# Building a nanobody interface on the charged helices of RutC

The target is RutC, a bacterial protein annotated as a putative aminoacrylate peracid reductase. The binder is a nanobody, a single antibody domain that reaches its target mainly through three loops, CDR1, CDR2 and CDR3.

The chemical problem is a crowded, mostly helical surface where opposite charges sit close together. The target's E59, E66, D89 and E99 are acidic, while its R55, K62 and K92 are basic. Between them lie less polar patches: Y46, Y56 and V8 on one side, L50, A52 and I96 on another. A binder must cover those patches while giving the charges suitable partners.

All structures and outcomes here are computed predictions; nothing was measured. Numbering runs sequentially along each chain, so binder numbers do not follow an antibody scheme.

Target sequence: MSKECFNVFDEMYKRKKFTWSDAVKKGKVIAISGTVATDENHRTLYAGDLNAQMRYIYESVKNLLEKMGASMDDVIKTTDYITPQAVPDYVKTAAIRREYFKEDSYPAATGVVVHSLLRPDWLIEIEFLAVLD

Starting nanobody: DVQLVESGGGLVQAGGSLGLSCAASGTLSNVYKVGWYRQAPGKQREMVATSKFGVFIYYADSAKGRFTISRDNAKNTVYLQMNSLKPEDTAVYYCNYRVYSSDGGSRDYWGQGTQVTVSS

The two are predicted to dock like this:
């Protein structure tokens, strides 16, 4: 079964010659790259604003899943990598998760504090794992 | 408080076109979603088109290929171009802005609505 590759901004990936896809589907499994809040030119959005960065990430992933015929209901695991700067506001992110997941069907979750992400203005990076029926 | 004002509604024959606009009076910060909703008599309000973060655009199945949402940030105005109109598009159309706060919450602002009537 061949794998299918999907990107939020296909033209940016061709222009920048990135060596990754935003998502890869093979069989029932959808693997989604660690996602950060960046625009179509790979510039950081919402620097200093954890909640805005997280909302953008969730909407990007929702949009990406829909391109694959999937939805946020197919997400079974989230992993949050946050910086120490983000820790004071992290507890507030539950409100965002309630907007994107059904109350009785939240995915398994990991939250971990890392020393830094690849850019200093990224406060959070999130991996999503989805499995189709 | 900020007010949203729709314009451009009216009566049009089936197959025709209308352009709706929605201007915000005053300044809204942290707007992440703009959208158009409609409500026909006896029905619930339904999404027609939304644009989130200026890049994630969604349409109802009934609107795809016929309607186009756009935004002019300089004029703080949101538009809905409606083509190939059908009698079932008859409804009151509402614009919506949604803002976020740093506390994780969000708030919706709604316009008063503009009537669109499509005659057969």
């Amino acid at each position: 079964m061949s794998k299918e590759c999907f990107n939020v901004f296909d033209e940016m990936y061709k222009r920048k010659k990135f060596t990754w896809s935003d998502a890869v589907k093979k069989g029932k499994v959808i693997a989604i790259s660690g996602t950060v809040a960046t625009d179509e030119n790979h510039r950081t959005l919402y620097a200093g604003d954890l909640n805005a960065q997280m909302r953008y990430i969730y909407e990007s992933v929702k949009n990406l899943l829909e391109k694959m015929g999937a939805s946020m209901d197919d997400v079974i695991k989230t992993t949050d990598y946050i910086t120490p700067q983000a820790v004071p506001d992290y507890v507030k992110t539950a409100a965002i998760r309630r907007e994107y997941f059904k109350e009785d069907s939240y995915p398994a979750a990991t939250g971990v504090v890392v020393h830094s992400l690849l850019r200093p203005d990224w406060l959070i990076e999130i991996e999503f794992l989805a499995v189709l029926d | 408080d900020v007010q949203l004002v729709e314009s451009g509604g009216g009566l049009v024959q089936a197959g025709g076109s209308l352009g709706l606009s929605c201007a915000a009076s005053g300044t809204l910060s942290n707007v992440y979603k703009v959208g158009w909703y409609r409500q026909a008599p006896g029905k619930q309000r339904e999404m027609v088109a939304t644009s989130k973060f200026g890049v994630f655009i969604y349409y109802a199945d009934s609107a795809k290929g016929r309607f186009t949402i756009s935004r002019d940030n300089a004029k703080n105005t949101v538009y809905l171009q409606m083509n190939s109109l059908k009698p079932e598009d008859t409804a009151v159309y509402y614009c919506n802005y949604r803002v976020y706060s740093s506390d994780g919450g969000s708030r919706d602002y709604w316009g008063q609505g503009t009537q669109v009537t499509v005659s057969s």

In the starting model, CDR2 supplied F53 and F56, which packed against the target's Y56 and E59, and K52, which formed a salt bridge with E59. Y32 in CDR1 and Y100 in CDR3 both met the target's R55. This was the first working design.

## V55L and F56Y

This variant, V55->L with F56->Y, was expected to hurt binding badly, so the working design stayed unchanged. Both positions are in CDR2. V55 had only grazed the target's Y56, whereas F56 had packed on V8, Y56, E59, S60 and N63. The model gave no reliable placement for the variant, so its new contacts cannot be read. One possible reason is that tyrosine's added hydroxyl suited this packed spot poorly, but the two mutations were not separated.

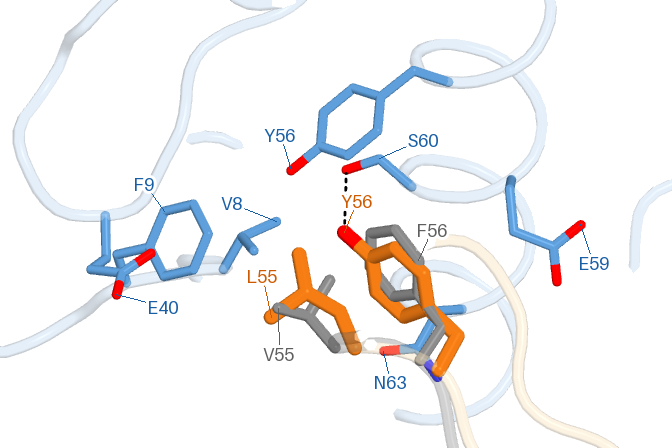
Close-up of V55->L and F56->Y, with the old side chains in gray, the new ones in orange and the target's residues, including V8, Y56, E59 and N63, in blue. Here and below, any dashes link polar atoms that lie close in one sampled model; the text goes by what most predictions agree on, which may be fewer bonds.

## Y32T, Y100G, G105E and S106G

Combining Y32->T in CDR1 with Y100->G, G105->E and S106->G in CDR3 was also expected to hurt badly, and none of the four was kept. Y32 had hydrogen-bonded to the target's R55, Y100 had packed on A52 and R55, and the backbone of G105 had hydrogen-bonded to R55. S106 had made only slight contact. No dependable pose emerged. The loss of two aromatic side chains beside R55 may explain much of the damage, though the contacts cannot confirm it.

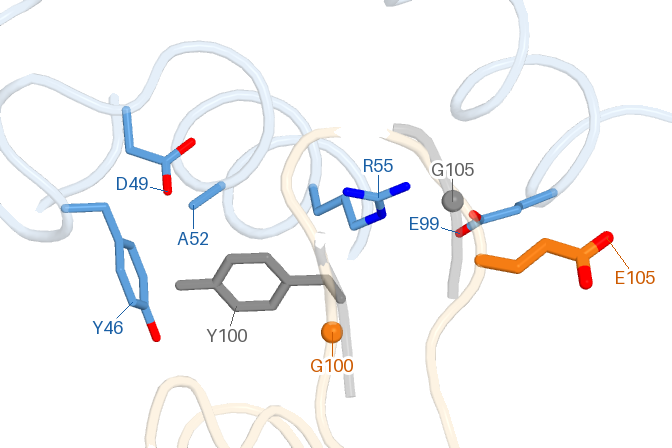
Close-up of Y100->G and G105->E, with the target's Y46, D49, A52, R55 and E99 drawn.

## S106Y

S106->Y, a single mutation in CDR3, was expected to leave binding about the same, and the working design kept its serine. S106 had sat lightly against the target's R55 and E99; Y106 packed on E99. Meanwhile, the binder's Y32 lost its hydrogen bond to R55. The gain and the loss may roughly have cancelled.

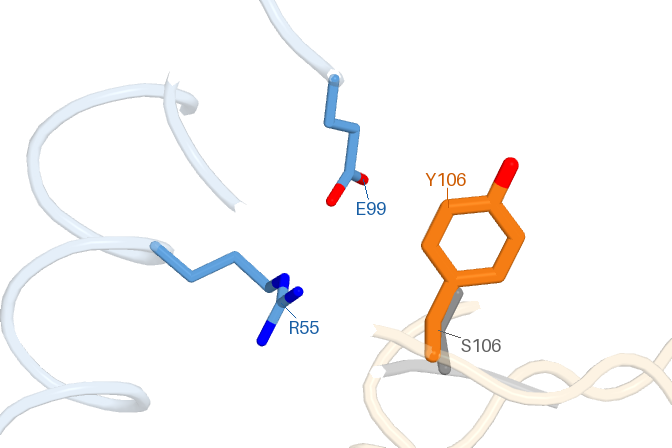
Close-up of S106->Y, with the target's R55 and E99 drawn.

## Y58H and S101K

Y58->H in CDR2 and S101->K in CDR3 were together expected to help, and both entered the working design. Y58 had packed on and hydrogen-bonded to the target's E59; H58 hydrogen-bonded to E66 instead. Position 101 made only slight contact with N51 before and after. Giving acidic E66 a polar partner, while K52 still held E59, is a plausible reason, but K101 may have contributed too.

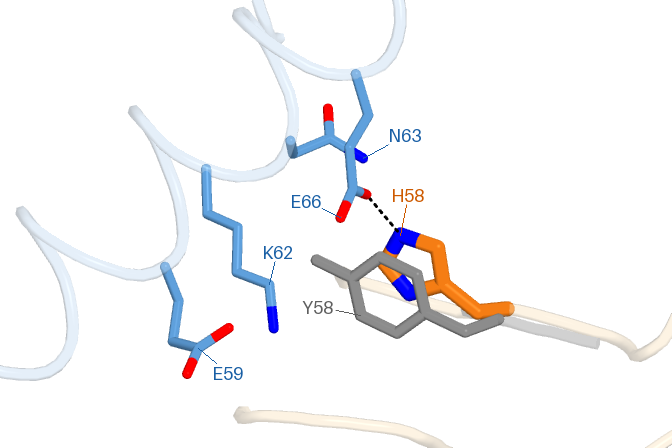
Close-up of Y58->H, with the target's E59, K62, N63 and E66 drawn.

## G104A

Against this updated working design, G104->A in CDR3 was expected to hurt, and glycine stayed. The contacts do not show why: A104 kept the backbone hydrogen bond to the target's R55 and added packing on K92 and I96. A richer contact list did not bring a better prediction.

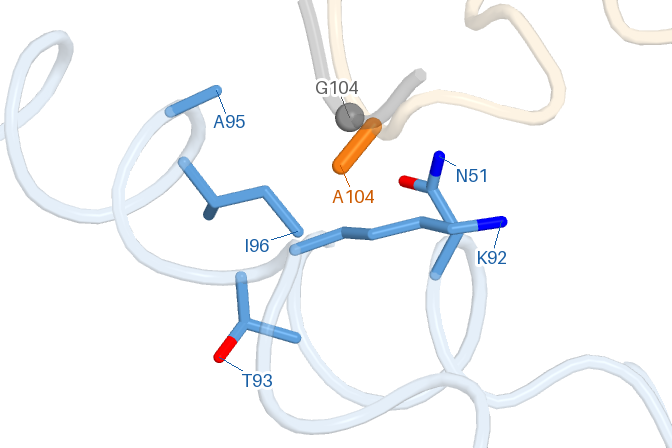
Close-up of G104->A, with the target's N51, K92, T93, A95 and I96 drawn.

## F53W, Y100F, G104I and G105Q

The next variant joined F53->W in CDR2 to Y100->F, G104->I and G105->Q in CDR3. It was expected to hurt badly and was set aside. F53 had packed on the target's Y46, R55, Y56 and E59. Y100 now hydrogen-bonded to D49 as well as packing around R55, and the backbones of G104 and G105 both hydrogen-bonded to R55. The variant had no trustworthy pose. Phenylalanine lacks the hydroxyl needed to replace tyrosine's bond to D49, which may be part of the cause.

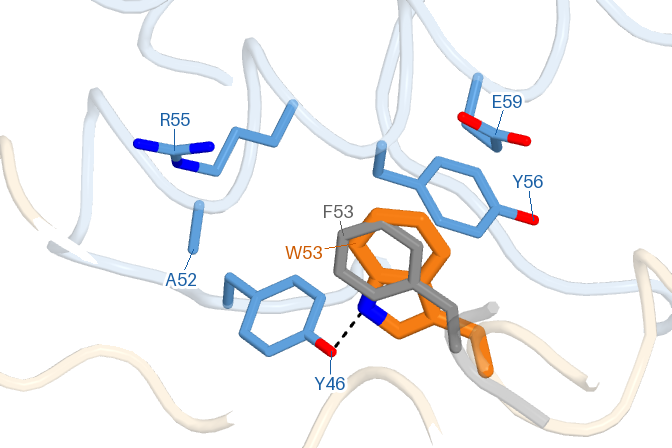
Close-up of F53->W, with the target's Y46, A52, R55, Y56 and E59 drawn.

## F53D, V55I, K101R and D103W

F53->D and V55->I in CDR2, with K101->R and D103->W in CDR3, were expected to hurt badly, leaving the working design as it was. F53 had been the substantial contact, packing on the target's Y46, R55, Y56 and E59; the other three positions had made only light ones. The new arrangement could not be placed with confidence. Swapping an aromatic ring for a small negative side chain near E59 is a likely problem, although the other mutations may also have mattered.

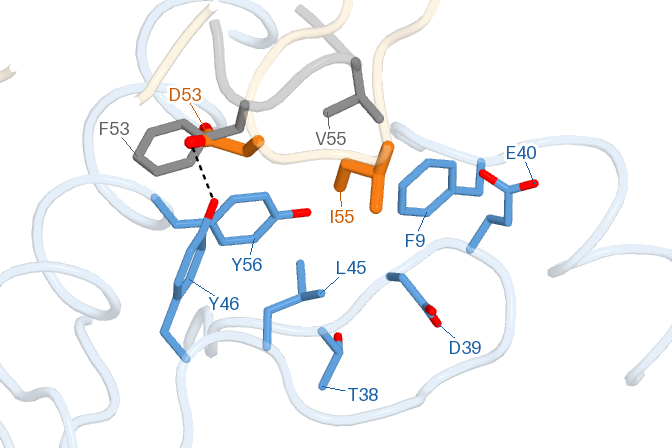
Close-up of F53->D and V55->I, with the target's F9, L45, Y46 and Y56 among the residues drawn.

## K52S, F56P, H58L and G105N

K52->S, F56->P and H58->L in CDR2, plus G105->N in CDR3, were expected to hurt badly as a group, and none was adopted. K52 had bridged the target's E59 while sitting near the like-charged K62. F56 had packed across V8, Y56, E59, S60 and N63, H58 had hydrogen-bonded to E66, and G105's backbone had bonded to R55. No solid pose was available for comparison. Proline cannot supply the aromatic surface of F56, a plausible but unisolated cause.

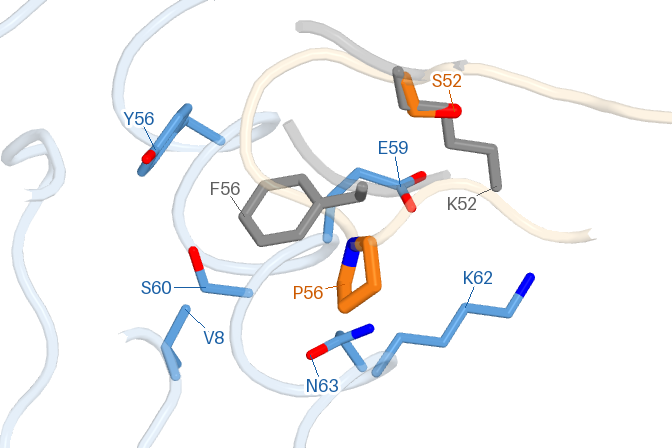
Close-up of K52->S and F56->P, with the variant laid onto the earlier design's pose and the target's V8, Y56, E59, S60, K62 and N63 drawn.

## V31D, Y32E, H58Y and K101N

This variant changed V31->D and Y32->E in CDR1, H58->Y in CDR2 and K101->N in CDR3. It was expected to hurt, so the working design did not move. Y32 had packed on the target's R55 and hydrogen-bonded to R55 and E99; E32 held no steady contact. Y58 returned to E59 and gave up E66, while D31 and N101 made only slight contacts. The binder's Y100 also lost its hydrogen bond to D49 and its packing on A52. A negative side chain at position 32 would be a poor partner for E99, which may have contributed.

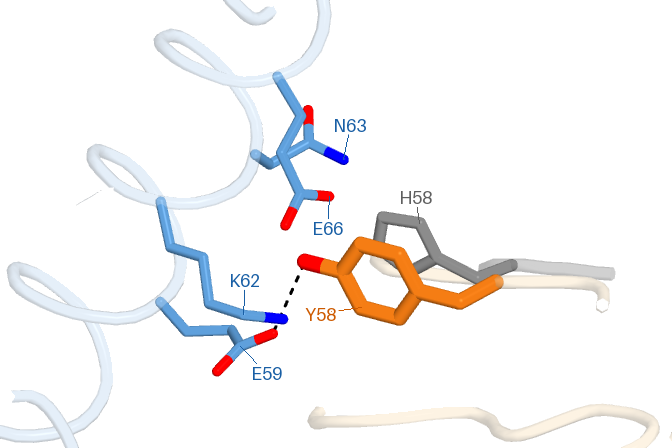
Close-up of H58->Y, with the target's E59, K62, N63 and E66 drawn.

## F56W, S102Q, G104P and S106D

F56->W in CDR2, joined by S102->Q, G104->P and S106->D in CDR3, was expected to hurt badly and was not carried forward. F56 had filled its patch around the target's Y56, G104's backbone had hydrogen-bonded to R55, and S106 had hydrogen-bonded to E99. S102 had only brushed K92. The variant's pose was too uncertain to interpret. Aspartate would place a second negative charge near E99, one possible source of trouble among four mutations.

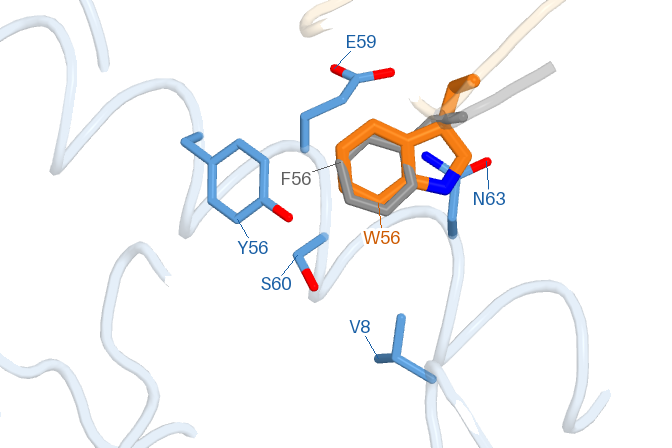
Close-up of F56->W, with the target's V8, Y56, E59, S60 and N63 drawn.

## F56Y and D103E

Pairing F56->Y in CDR2 with D103->E in CDR3 was expected to hurt badly, and the original pair remained. F56 had packed on the target's V8, Y56, E59, S60 and N63, while D103 had lightly touched K92 and A95. Both mutations look mild, since one adds a hydroxyl and the other lengthens an acidic side chain. Without a reliable pose, the contacts cannot explain so large a predicted loss.

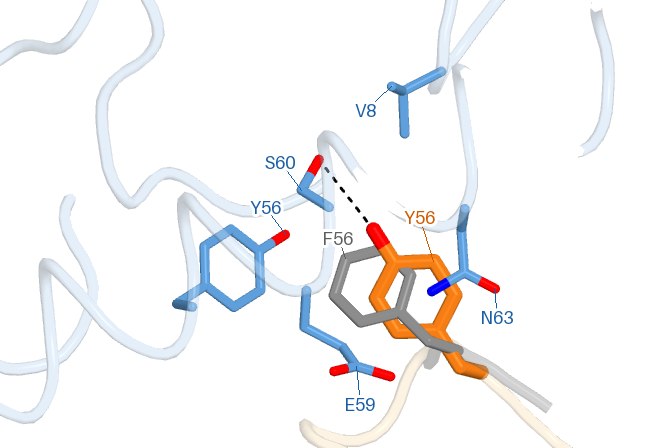
Close-up of F56->Y, with the target's V8, Y56, E59, S60 and N63 drawn.

## K52S, I57T, G104A and G105S

K52->S and I57->T in CDR2, with G104->A and G105->S in CDR3, were together expected to help, and all four joined the working design. S52 replaced lysine's salt bridge to the target's E59 with a hydrogen bond, and the binder's K33 took over a salt bridge to E59. R98 gained one with E99. A104 packed on K92 and I96 and kept its backbone bond to R55, while S105 lost its own. T57 only touched N63. The new charge pairs may explain the gain, but no single mutation can be credited, and G104->A alone had been expected to hurt.

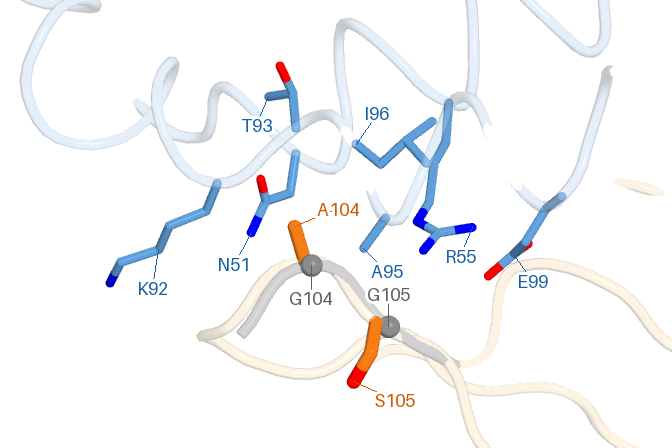
Close-up of G104->A and G105->S, with the target's R55, K92, A95, I96 and E99 among the residues drawn.

## A104Y

A104->Y, made alone in CDR3, was expected to help and became part of the working design. A104 had packed on the target's K92 and I96. Y104 packed on L50, N51, D89, K92, T93 and I96, added a hydrogen bond to D89 and kept the backbone bond to R55. The only listed loss was the binder's Y100 packing on D49. Here the credit is clear: a large aromatic side chain with a polar end probably suits this mixed patch.

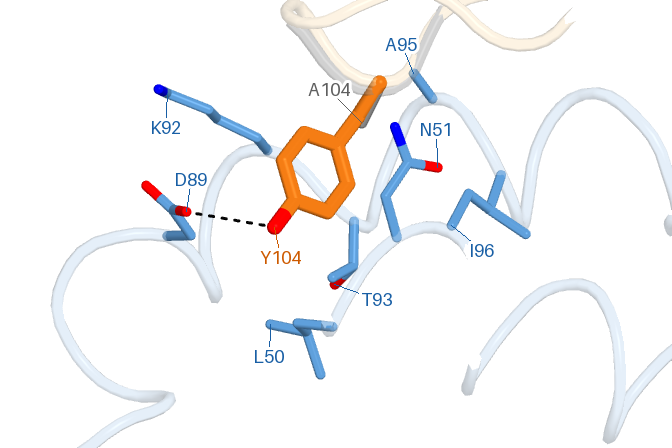
Close-up of A104->Y, with the target's L50, N51, D89, K92, T93 and I96 among the residues drawn.

## F56Y, T57V, Y100S and K101R

With Y104 in place, F56->Y and T57->V in CDR2 were combined with Y100->S and K101->R in CDR3. The variant was expected to hurt, and the working design held. Y56 kept all the packing of F56 and gained hydrogen bonds to the target's Y56 and S60. S100, however, packed only on R55, losing its contacts with N51 and A52 and the hydrogen bond to D49. Positions 57 and 101 kept their contacts, and S105 gained a backbone bond to R55. The loss of the ring at position 100 is the likeliest reason, though not an isolated one.

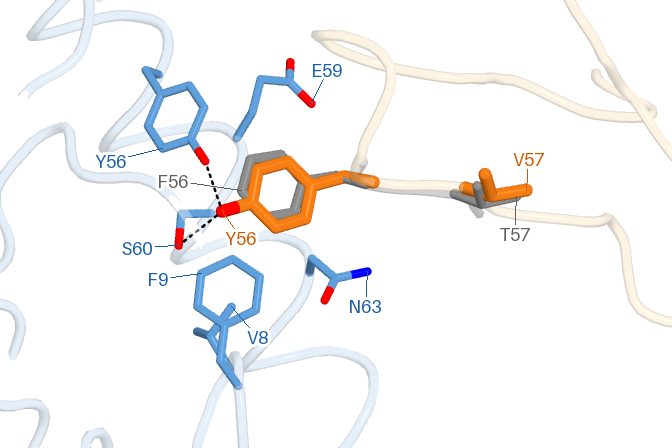
Close-up of F56->Y and T57->V, with the target's V8, F9, Y56, E59, S60 and N63 drawn.

## T57K and Y104E

T57->K in CDR2 and Y104->E in CDR3 were expected to hurt badly, so neither was kept. K57 touched the target's N63 as lightly as threonine had. E104 kept the backbone bond to R55 and gained a hydrogen bond to N51, but lost the packing on L50, T93 and I96. It also placed its negative charge near D89, where tyrosine had formed a hydrogen bond. That repulsion is a reasonable explanation, with T57->K a less visible possibility.

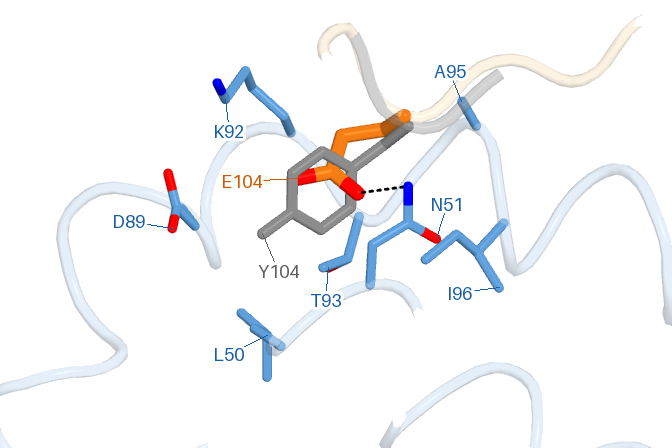
Close-up of Y104->E, with the target's L50, N51, D89, K92, T93 and I96 among the residues drawn.

## Y32V and F56Y

Y32->V in CDR1 and F56->Y in CDR2 were expected to hurt as a pair, and the working design again stayed put. V32 only skimmed the target's surface, losing the hydrogen bonds to R55 and E99. Y56 kept its packing and gained bonds to the target's Y56 and S60. Several smaller contacts appeared elsewhere, but the binder's K33 lost its salt bridge to E59. Valine's inability to replace the tyrosine's hydrogen bonds probably mattered.

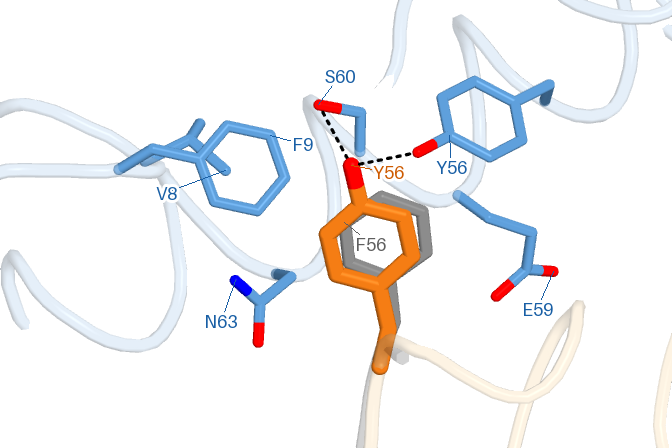
Close-up of F56->Y, with the target's V8, F9, Y56, E59, S60 and N63 drawn.

## F53H and Y100F

F53->H in CDR2 and Y100->F in CDR3 were expected to hurt badly, and both original residues were retained. H53 still packed on the target's Y46, Y56 and E59 but no longer on R55. F100 kept its packing on N51, A52 and R55 but lost the hydrogen bond to D49, as expected without a hydroxyl. These losses point in the right direction, yet they look modest beside the size of the predicted harm.

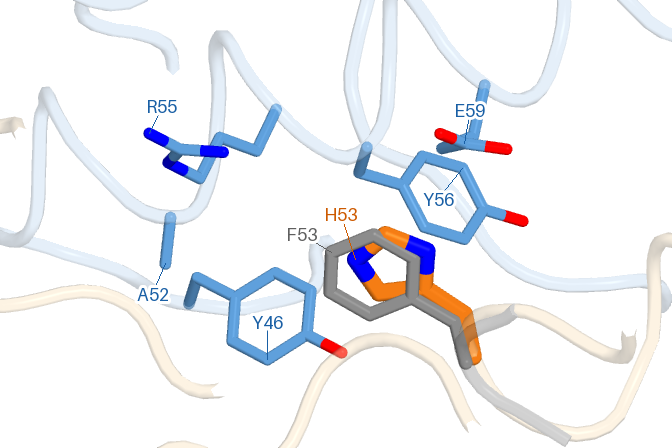
Close-up of F53->H, with the target's Y46, A52, R55, Y56 and E59 drawn.

## H58Q

H58->Q, a single mutation in CDR2, was expected to make little difference, and the working design kept histidine. Both side chains packed on the target's E66 and hydrogen-bonded to it. That shared contact probably explains the near tie, and it suggests that histidine's ring is not essential here.

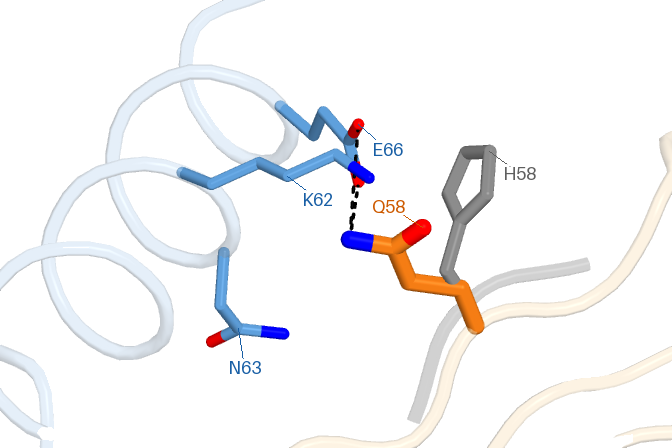
Close-up of H58->Q, with the target's K62, N63 and E66 drawn.

## The final design

The overall best was the working design reached with A104->Y. Relative to the start it carried K52->S, I57->T, Y58->H, S101->K, G104->Y and G105->S, and it was expected to bind far better. Its predicted interface was confident.

Final nanobody: DVQLVESGGGLVQAGGSLGLSCAASGTLSNVYKVGWYRQAPGKQREMVATSSFGVFTHYADSAKGRFTISRDNAKNTVYLQMNSLKPEDTAVYYCNYRVYKSDYSSRDYWGQGTQVTVSS

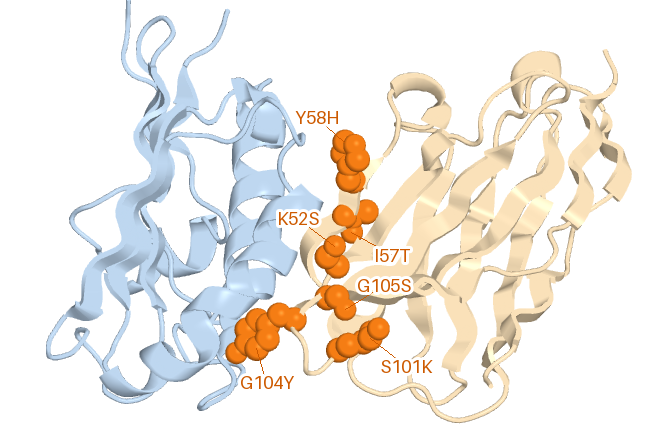
The whole final complex, with the target in pale blue, the binder in pale orange and the side chains that differ from the start as orange spheres.

## What this target wants from a binder

The clearest lesson concerns position 104. The predictions favor tyrosine there, covering the target's L50, K92 and I96 while hydrogen-bonding to D89. Alanine covered less, and glutamate, tested alongside T57->K, brought a like charge close to D89.

Elsewhere the predictions favor keeping aromatic residues at the positions that already had them. F53 covered Y46, R55 and Y56; Y32 joined R55 to E99; Y100 combined packing near R55 with a hydrogen bond to D49. Every variant that replaced one of these was expected to hurt, but always with other mutations present. Phenylalanine at 56 also remained the safer choice: tyrosine there accompanied a predicted loss each time, even when it gained hydrogen bonds, but it was never tested alone.

At position 58, the predictions favor a polar side chain that reaches E66, with histidine and glutamine nearly equal. Around E59 and E99, they are consistent with a shared arrangement in which S52 and K33 meet the first, and R98, Y32 and S106 meet the second. Because S52 arrived with three other mutations, its own value is uncertain.

What to avoid is mainly added negative charge near D89, E59 or E99, and the loss of aromatic surface around R55 and Y56. Contact counts alone are a weak guide: G104->A gained packing and was still expected to hurt, then formed part of a group that was expected to help.